# A Minibinder on Gamma-Glutamylcyclotransferase: Notes from the Bench of Models

## The starting design and how it sits

The target is gamma-glutamylcyclotransferase from Deinococcus; the stretch used here may be one domain of it. The enzyme family releases 5-oxoproline from gamma-glutamyl compounds. The binder is a minibinder of 77 residues.

Every structure and every outcome below is computed; no laboratory affinity measurement supports any of them.

Target sequence: MPADPTPDLPSSVFVYGTLMPDERYSGVASAAGAPERAERATLPGFVLHHLSPEGYPAVTPGAGTVHGWVLHYAPGTWAAALAHLDDLEGLHLRPPLYRRVPATPVTDAGTGRAWVYVYAREARLSAPGAVPVPSGRWTDVPDRHAPTPWPGDETEA

Starting binder sequence: QSKEAEKAVKAALLLLMARRDRQGGKFDLSDEYKEVLKTMTAEEAERLKEAMRKRGDDPEAFKKFMEKIREERKAAQ

The two are predicted to dock like this:
């Protein structure tokens, strides 16, 4: 069941890091059009890591709870939004960077269904720079905002 | 350049930057492409938005789009 995409899965994704509202790559989540709704959520049964120096988070199954948002998309924007997210998250790489799996985040409305990007490179999590985030909150990571230089914004000579 | 064109340009660059930062690889913005982006018309900007919406985070797709705009501008002379 979880290994097969079903026609009844929602047009929604649970985001927990750089894609969250007001985080540096939230624009990727809106590239095909803004989500029609975003709501705070938690995802039990997962643990959160910060990857340094990469500067982005990773979740894997485990005894924890991750804090984030469910982004809901209109039917007319979902396929394009999903394509942008899958491409960013490197599902096409060998080995893949992340895998997209169904999950059951908890919102104010109760337990829902959404997709989540689970980190697929387990060896990286055993290497230096993979730092557990025990609170499950990306916003607790002190250096998550460290900017990547924008093309053309480099210091002048 | 209109406000809509500036938004489209920023969105396109965001997708390319995010891909580079997540996956590695190169994304360099040549001086010729910077000039096209600074002078993009509202019509060209709308086409950029649509191209990026479909699969625009691929640097090669972006390069092909930019060359197409340059050729159209040259032909219109």
């Amino acid at each position: 069941m979880p290994a097969d995409p079903t026609p009844d899965l929602p047009s929604s994704v649970f985001v927990y890091g750089t894609l969250m509202p007001d985080e540096r790559y939230s624009g990727v989540a809106s590239a095909a059009g803004a989500p029609e709704r975003a709501e705070r959520a938690t995802l039990p049964g997962f643990v959160l890591h910060h990857l340094s120096p990469e500067g982005y988070p990773a979740v894997t199954p485990g005894a924890g709870t991750v804090h984030g948002w469910v982004l809901h998309y209109a039917p007319g924007t979902w396929a394009a939004a999903l394509a942008h997210l899958d491409d960013l998250e490197g599902l096409h790489l060998r080995p893949p960077l992340y895998r997209r799996v169904p999950a059951t985040p908890v919102t104010d409305a109760g337990t829902g269904r959404a997709w989540v990007y689970v980190y697929a490179r387990e060896a990286r999590l055993s290497a230096p720079g993979a730092v557990p985030v025990p609170s499950g909150r990306w916003t607790d990571v002190p250096d998550r905002h460290a900017p990547t230089p924008w093309p053309g914004d480099e210091t002048e000579a | 350049q209109s406000k809509e064109a500036e938004k489209a340009v920023k969105a396109a660059l965001l997708l390319l930057m995010a891909r580079r930062d997540r996956q590695g690889g190169k994304f360099d913005l040549s001086d010729e492409y910077k000039e096209v982006l600074k002078t993009m018309t509202a019509e060209e900007a709308e086409r950029l938005k649509e191209a990026m919406r479909k699969r625009g985070d691929d640097p090669e797709a972006f390069k092909k789009f930019m060359e197409k705009i340059r050729e159209e501008r040259k032909a219109a002379q």

The starting design leans on the target mainly through its first helix. Leu13 and Met17 rest against the target's Trp150, with Met17 also reaching Pro151. Leu14 and Ala18 cover Tyr25, and Leu15 sits among Val28, Ala31 and His84. Further along, the contacts turn polar. Arg19 forms a salt bridge with the target's Asp87, Asp21 hydrogen-bonds to Tyr25, and Gln23 hydrogen-bonds to the backbone of Asp87 and Leu88. Arg22 does the most: a salt bridge with Glu89, a hydrogen bond to Thr18, and packing against Tyr56, Leu88 and Leu97.

## Helix 1 and helix 3 around Asp87

Step 1 is Leu14Asp + Gln23Met + Lys49Arg. Leu14 packs on the target's Tyr25 and Gly27, Gln23 holds the backbone of Asp87 and Leu88, and Lys49, on helix 3, has no steady contact. Assuming the binder acquires all three, the complex is predicted to be far more stable, and this becomes the running best. The pose shifts. Asp14 now packs on Tyr25 and Val28, Met23 only grazes Arg121, and Arg49 pairs with Asp87 while hydrogen-bonding to His84. The new salt bridge is a plausible contributor, but the three mutations are not separated.

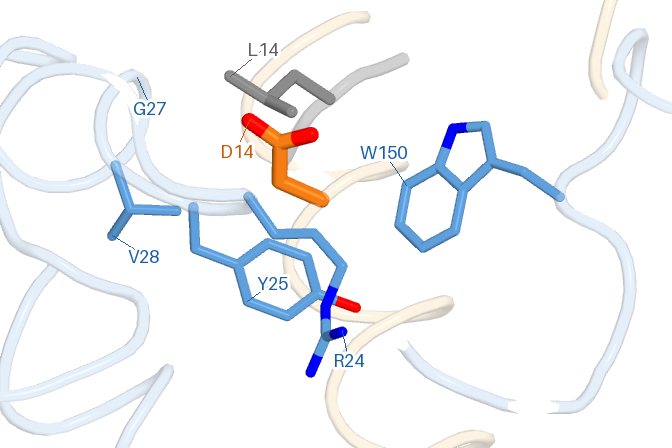
Leu14Asp in close-up, with the old side chain in gray, the new one in orange, and the target's Arg24, Tyr25, Gly27, Val28 and Trp150 in blue. Each close-up shows one of several predicted models, with close polar atoms joined by dashes; the description keeps to bonds found in a majority of the models.

Step 2 is Leu13Phe + Met23Glu + Arg53Val. Leu13 and Met23 make only marginal contact, with Trp150 and Arg121 respectively, while Arg53 on helix 3 packs on Asp87 and His92 and forms a salt bridge with Asp87. The effect on binding, judged against the running best, is predicted to be a large reduction, so the running best stays. The pose shifts again: Phe13 packs on Pro151, Glu23 grazes Leu93, and Val53 lands on Ala32. Valine has no charge to offer Asp87, which may be part of the loss.

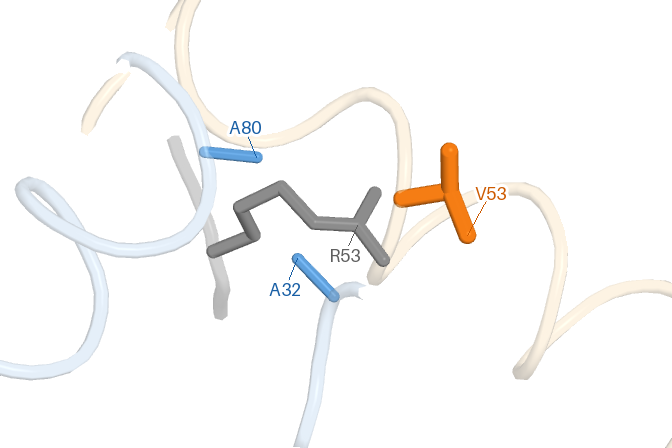
Arg53Val, with the old binder laid onto the new pose, near the target's Ala32 and Ala80.

Step 3 is Arg19Gly + Asp21Glu + Arg53Leu. In the running best, the side chain of Arg19 hydrogen-bonds to the backbone of Asp87 and Leu88 and packs on Leu93. Asp21 pairs with the target's Arg24 and hydrogen-bonds to Tyr25, and Arg53 pairs with Asp87. The predicted verdict on the trio is much reduced binding, and it is not carried forward. The model finds no dependable placement, so no new contacts can be read. Two arginines disappear beside an acidic residue, a likely cause, though the trio cannot be divided.

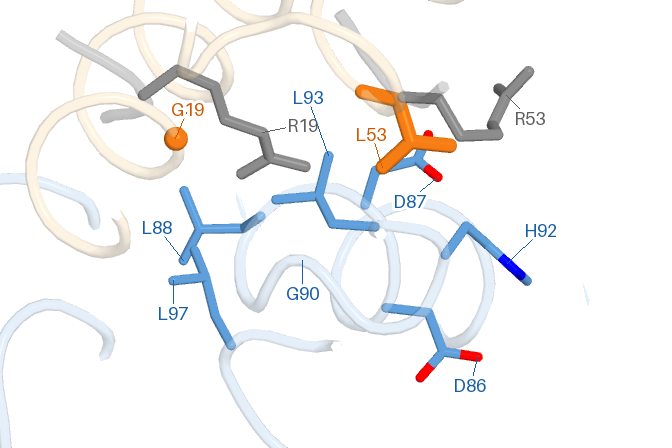
Arg53Leu and Arg19Gly, with the variant laid onto the earlier design's pose, near the target's Asp87, Leu88, His92 and Leu93.

Step 4 is Met17Glu + Arg49Ile. Met17 packs on the target's Trp150 and Pro151, and its backbone hydrogen-bonds to Tyr25. Arg49 bonds to His84 and pairs with Asp87. Under this double mutation, the predicted affinity moves sharply downward, and the running best is kept. The binder's position becomes uncertain in the model. Glutamate puts a charge where a greasy side chain met an aromatic ring, and isoleucine cannot pair with Asp87; either could be responsible.

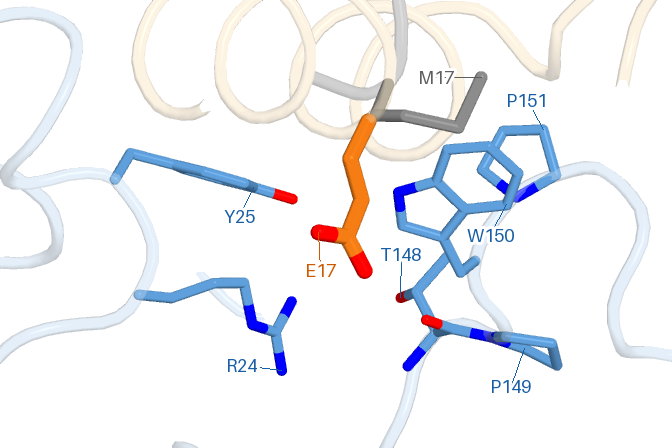
Met17Glu near the target's Tyr25, Trp150 and Pro151.

Step 5 is Arg49Glu + Arg53Val. Both arginines form salt bridges with the target's Asp87; Arg49 also touches His84, and Arg53 also touches His92.

log: mut=Arg49Glu + Arg53Val vs ref=the running best -> predicted far worse.

The running best is unchanged, and the variant has no reliable pose from which to read contacts. Glu49 would bring a negative charge towards the negative Asp87, so repulsion is a reasonable suspect.

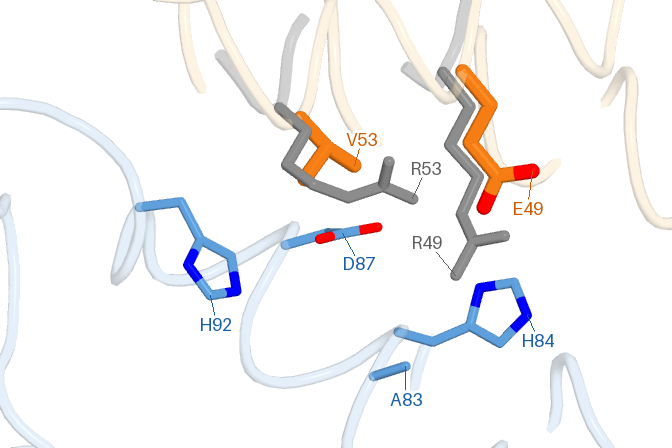
Arg53Val and Arg49Glu, with the variant laid onto the earlier design's pose, near the target's Ala83, His84, Asp87 and His92.

## The end of helix 1 and the loop that follows

Step 6 is Ala18Ser + Arg22Asn. Ala18 packs on the target's Tyr25 and Leu88, and its backbone hydrogen-bonds to Tyr25. Arg22 pairs with Glu89, hydrogen-bonds to the backbone of Leu88, and packs on Tyr56 and Leu97. For this variant, the binding affinity is predicted to decline greatly, and the running best stands. The modelled binder no longer settles in one trusted place. Asparagine is shorter than arginine and uncharged, so it cannot replace the salt bridge with Glu89, though serine's share is unknown.

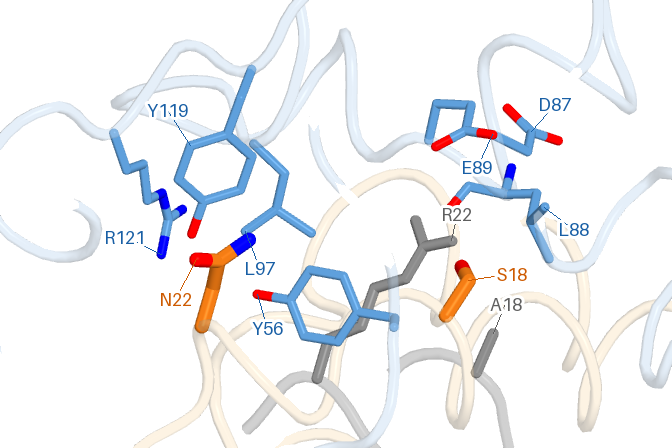
Arg22Asn and Ala18Ser, with the variant laid onto the earlier design's pose, near the target's Tyr56, Leu88, Glu89 and Leu97.

Step 7 is Gly24Met, a single mutation in the loop after helix 1. Gly24 makes only glancing contact with the target's Glu54. Assuming the binder acquires Gly24Met, the complex is predicted to be far less stable, and the mutation is dropped. No contacts can be trusted in the new model. The old contact is too small to explain the size of this drop; a long side chain where there was none may simply not fit the loop or its surroundings.

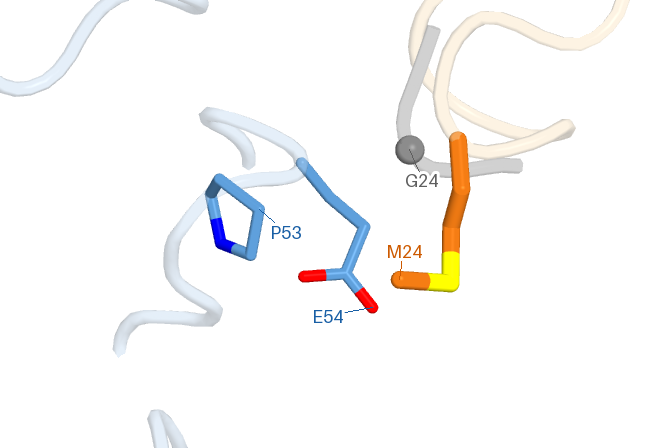
Gly24Met near the target's Pro53 and Glu54.

Step 8 is Leu15Arg + Arg22Lys + Arg49Asp. Leu15 packs on the target's Asp87, Arg22 pairs with Glu89 and packs on Tyr56 and Leu97, and Arg49 pairs with Asp87. The effect on binding, judged against the running best, is predicted to be a large reduction, and nothing is carried forward. The interface cannot be placed with confidence. Asp49 would set like charge against Asp87, a likely problem, but the step does not isolate it from the other two.

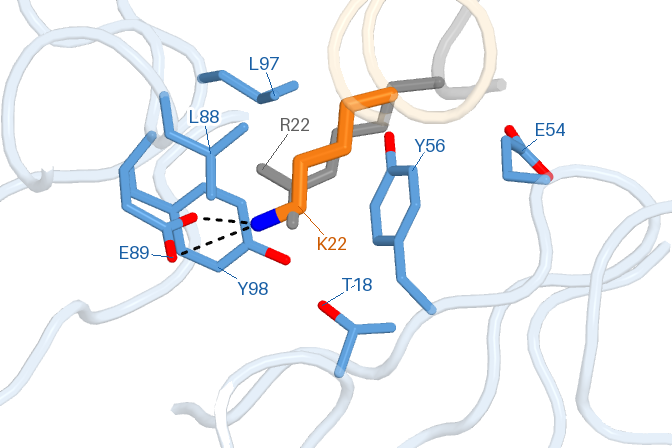
Arg22Lys near the target's Thr18, Tyr56, Leu88, Glu89 and Leu97.

Step 9 is Ala18Phe + Arg22Val. Ala18 lies against the target's Tyr25 and Leu88, and Arg22 holds Glu89 and the backbone of Leu88. The predicted verdict on the pair is strongly reduced binding, leaving the running best in place. The model offers no firm docking. Valine gives up arginine's charge, and phenylalanine is far bulkier than alanine; the pair does not show which matters more.

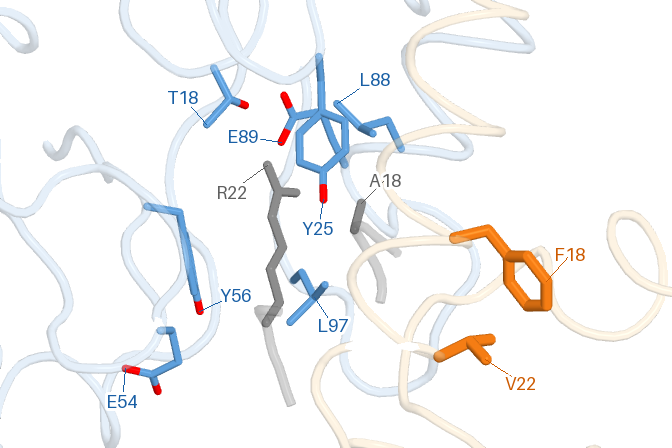
Arg22Val and Ala18Phe, with the variant laid onto the earlier design's pose, near the target's Tyr25, Tyr56, Leu88 and Glu89.

Step 10 is Asp14Lys + Arg19Glu + Gly25Ala. Asp14 packs on the target's Tyr25 and Val28, Arg19 hydrogen-bonds to the backbone of Asp87 and Leu88, and Gly25 has no steady contact. Under these three, the predicted affinity moves far downward, and the running best remains. Again there is no settled pose to inspect. Two of the changes reverse a charge, and Glu19 would sit near the acidic Asp87, which probably hurts.

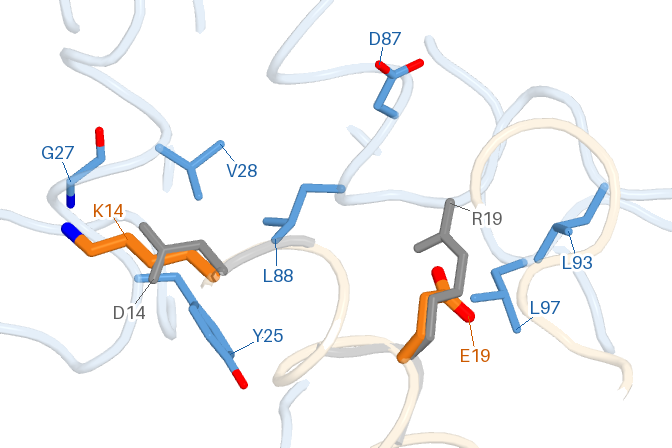
Arg19Glu and Asp14Lys, with the variant laid onto the earlier design's pose, near the target's Tyr25, Val28, Asp87, Leu88 and Leu93.

Step 11 is Ala11Leu + Ala18Met + Arg22Tyr. Ala11 skims the target's Ala31 and His84, Ala18 packs on Tyr25 and Leu88, and Arg22 pairs with Glu89.

log: mut=Ala11Leu + Ala18Met + Arg22Tyr vs ref=the running best -> predicted worse.

The running best holds. This time the contacts are readable. Leu11 packs on Val28, Ala31 and His84, Met18 adds Tyr56 to its neighbors, and Tyr22 packs on Leu97 and hydrogen-bonds to Arg121. But the salt bridge from position 22 to Glu89 is gone, as is the one from Arg53 to Asp87. Added greasy contact seems not to repay those lost charge pairs.

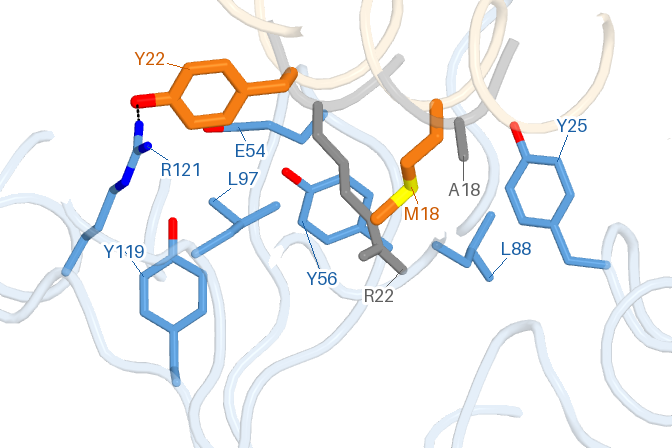
Arg22Tyr and Ala18Met near the target's Tyr25, Tyr56, Leu88, Leu97 and Arg121.

## His84, Tyr25 and Leu93: helix 3 and helix 1 again

Step 12 is Arg49Leu, alone. Arg49 hydrogen-bonds to and packs on the target's His84, and pairs with Asp87. For the Arg49Leu variant, the binding affinity is predicted to decline greatly, and the running best stays. The model loses its confident pose. Leucine is neutral and cannot pair with Asp87, and here no other mutation shares the blame.

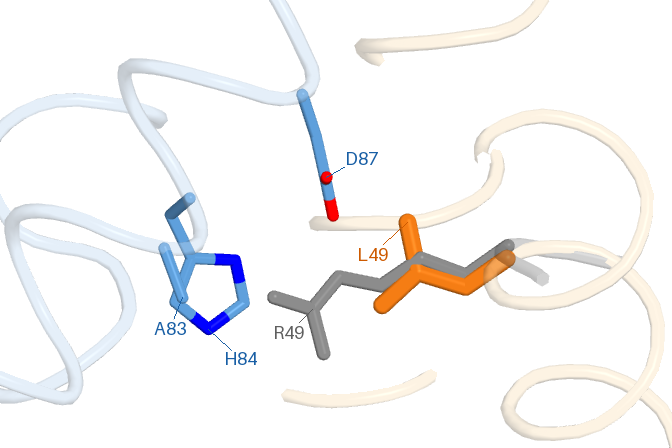
Arg49Leu, with the variant laid onto the earlier design's pose, near the target's Ala83, His84 and Asp87.

Step 13 is Asp21Glu, alone. Asp21 forms a salt bridge with the target's Arg24 and a hydrogen bond to Tyr25. Assuming the binder acquires Asp21Glu, the complex is predicted to be more stable, and this is the new running best. Glu21 keeps both polar contacts and also packs on Tyr25, while Leu16 gains packing on Trp150. Glutamate has the same charge on a longer side chain, which probably allows the extra contact.

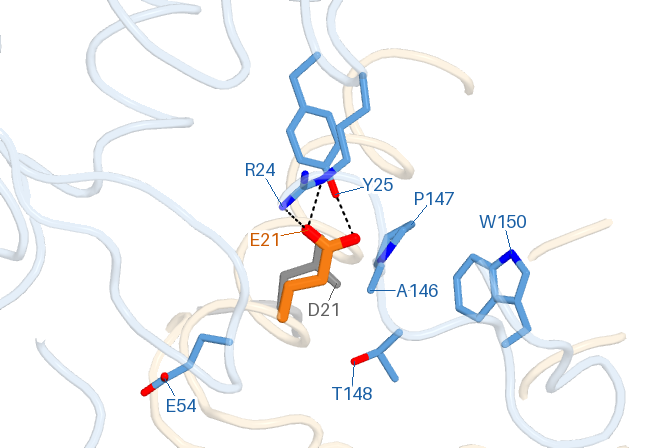
Asp21Glu near the target's Arg24, Tyr25, Pro147, Thr148 and Trp150.

Step 14 is Arg55Phe, on helix 3. Arg55 just brushes the target's Leu93. The effect on binding, judged against the running best, is predicted to be neutral, so the running best is kept. Phe55 has no steady contact, and a few hydrogen bonds and packing contacts elsewhere drop out of the model. The position probably sits too far out for its side chain to count for much.

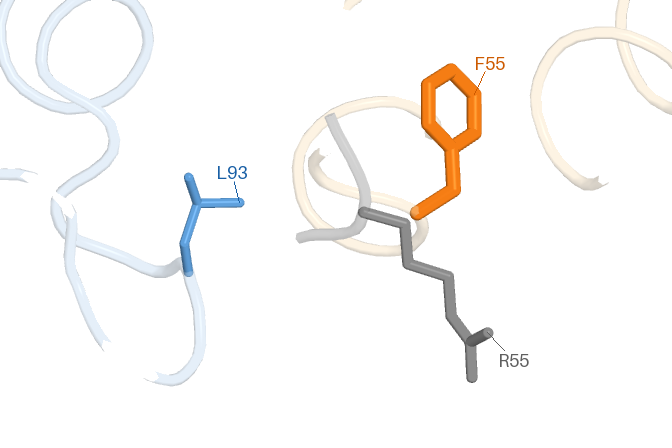
Arg55Phe near the target's Leu93.

Step 15 is Met52Leu + Arg55Thr. Both old residues touch the target's Leu93 only lightly. The predicted verdict on the pair is improved binding, and it becomes the running best. Neither new side chain has a steady contact. Elsewhere, Arg22 gains a hydrogen bond to Thr18, while Arg19 and Arg22 both lose theirs to the backbone of Leu88. These contacts do not clearly explain the gain.

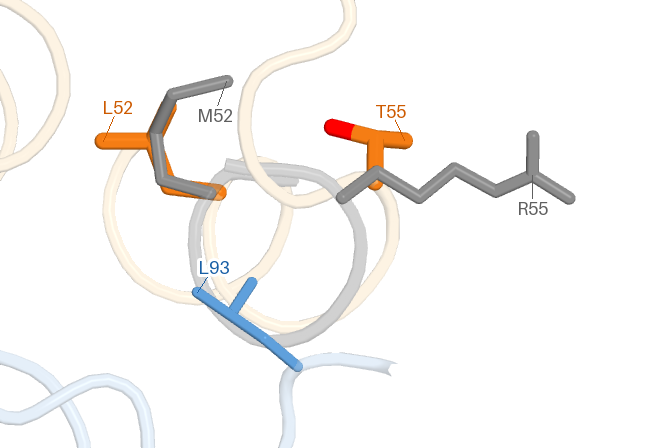
Met52Leu and Arg55Thr near the target's Leu93.

Step 16 is Arg19Tyr + Glu21Asp. Arg19 hydrogen-bonds to the backbone of the target's Asp87 and packs on Leu93; Glu21 pairs with Arg24, hydrogen-bonds to Tyr25 and packs on Thr148. Under this pair, the predicted affinity moves far downward, and the running best stays. Tyr19 keeps the bond to Asp87's backbone but packs on Gly90 instead of Leu93. Asp21 keeps its polar contacts and loses Thr148. Losing arginine's positive charge near Asp87 may matter, but the contact changes look small for so large a drop.

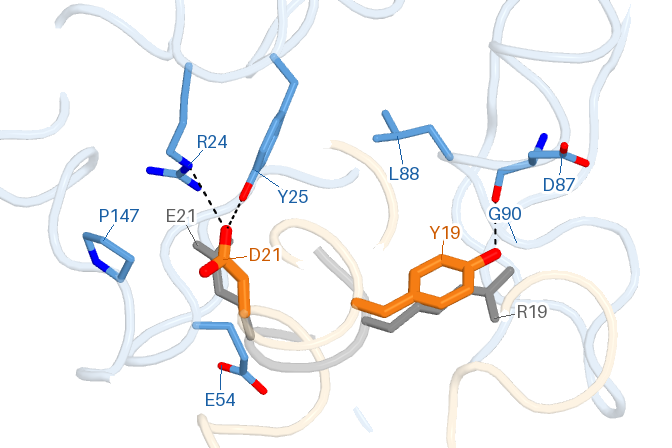
Glu21Asp and Arg19Tyr near the target's Arg24, Tyr25, Asp87 and Gly90.

Step 17 is Arg53Asn, alone. Arg53 forms a salt bridge with the target's Asp87 and packs on both Asp87 and His92.

log: mut=Arg53Asn vs ref=the running best -> predicted far worse.

The running best is unchanged. Asn53 still hydrogen-bonds to Asp87, but the salt bridge and the packing are gone, and Arg20 loses contacts with Pro149 and Pro151. A neutral, shorter side chain is likely a poor substitute here.

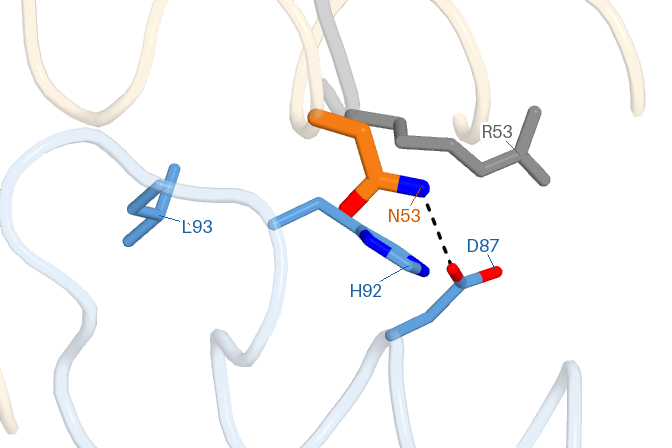
Arg53Asn near the target's Asp87, His92 and Leu93.

Step 18 is Lys7Leu + Arg20Met + Lys34Ile. Lys7 grazes the target's Ser30 and Ala31. Arg20 hydrogen-bonds to the backbone of Pro149 and packs on Trp150 and Pro151, and Lys34, on helix 2, hydrogen-bonds to the backbone of Pro151 and packs on it. For this variant, the binding affinity is predicted to hold steady, so the running best is retained. Met20 has no steady contact, Ile34 still packs on Pro151, and Leu7 grazes as before. The lost hydrogen bonds appear to carry little net weight, or other effects offset them.

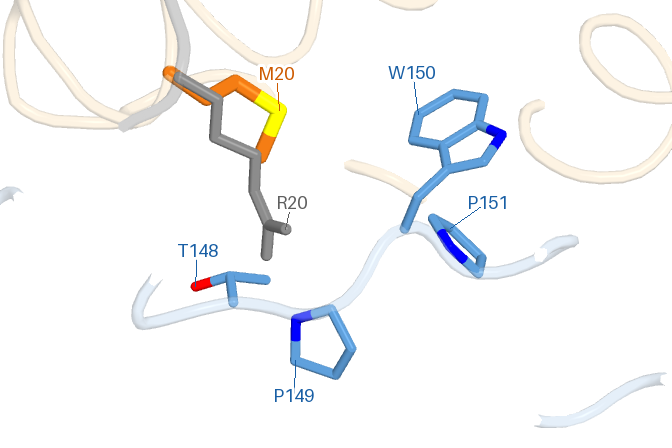
Arg20Met near the target's Thr148, Pro149, Trp150 and Pro151.

## The complete complex

The best design overall is the one reached at step 15. It carries Leu14Asp, Asp21Glu, Gln23Met, Lys49Arg, Met52Leu and Arg55Thr, and is predicted to bind far more strongly than the start.

Final binder sequence: QSKEAEKAVKAALDLLMARRERMGGKFDLSDEYKEVLKTMTAEEAERLREALRKTGDDPEAFKKFMEKIREERKAAQ

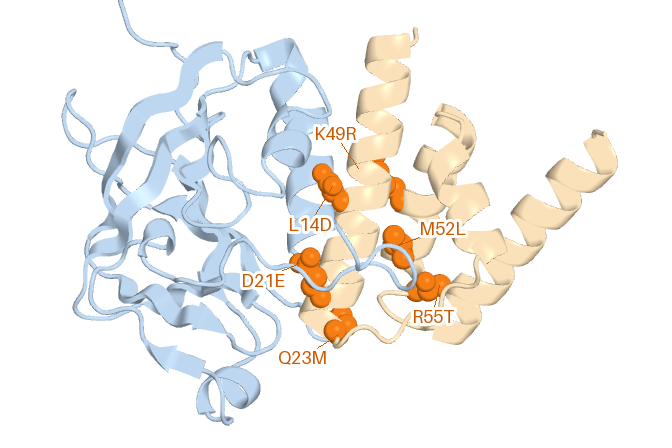
The whole final complex, with the target in pale blue, the binder in pale orange, and the side chains that differ from the start as orange spheres.

## What this target wants from a binder

The predictions favor arginines facing the target's acidic Asp87. At positions 49 and 53, single mutations to leucine and asparagine are each predicted to be very costly, and every other replacement of those arginines loses too, though in company. Neutral or acidic side chains are best avoided there.

Arginine also looks right at 19, beside Asp87 and Leu93, and at 22, beside Glu89. Every substitute tried at either position belongs to a losing group, so this advice is less certain. Even lysine at 22 fails, but alongside two other changes.

Position 21 wants an acid facing Arg24 and Tyr25, with glutamate predicted better than aspartate when tested alone. Position 24 should stay glycine, since methionine alone is predicted to be very damaging.

Small alanine at 18 and greasy methionine at 17, near Tyr25 and Trp150, are sensible to keep, with the caution that their replacements were never tested alone. Aspartate at 14 arrives in a winning group, so its own value is unproven.

Positions 7, 20, 34 and 55 seem more forgiving: the changes tried there are predicted to do no harm. They are better places to explore than the arginines around Asp87.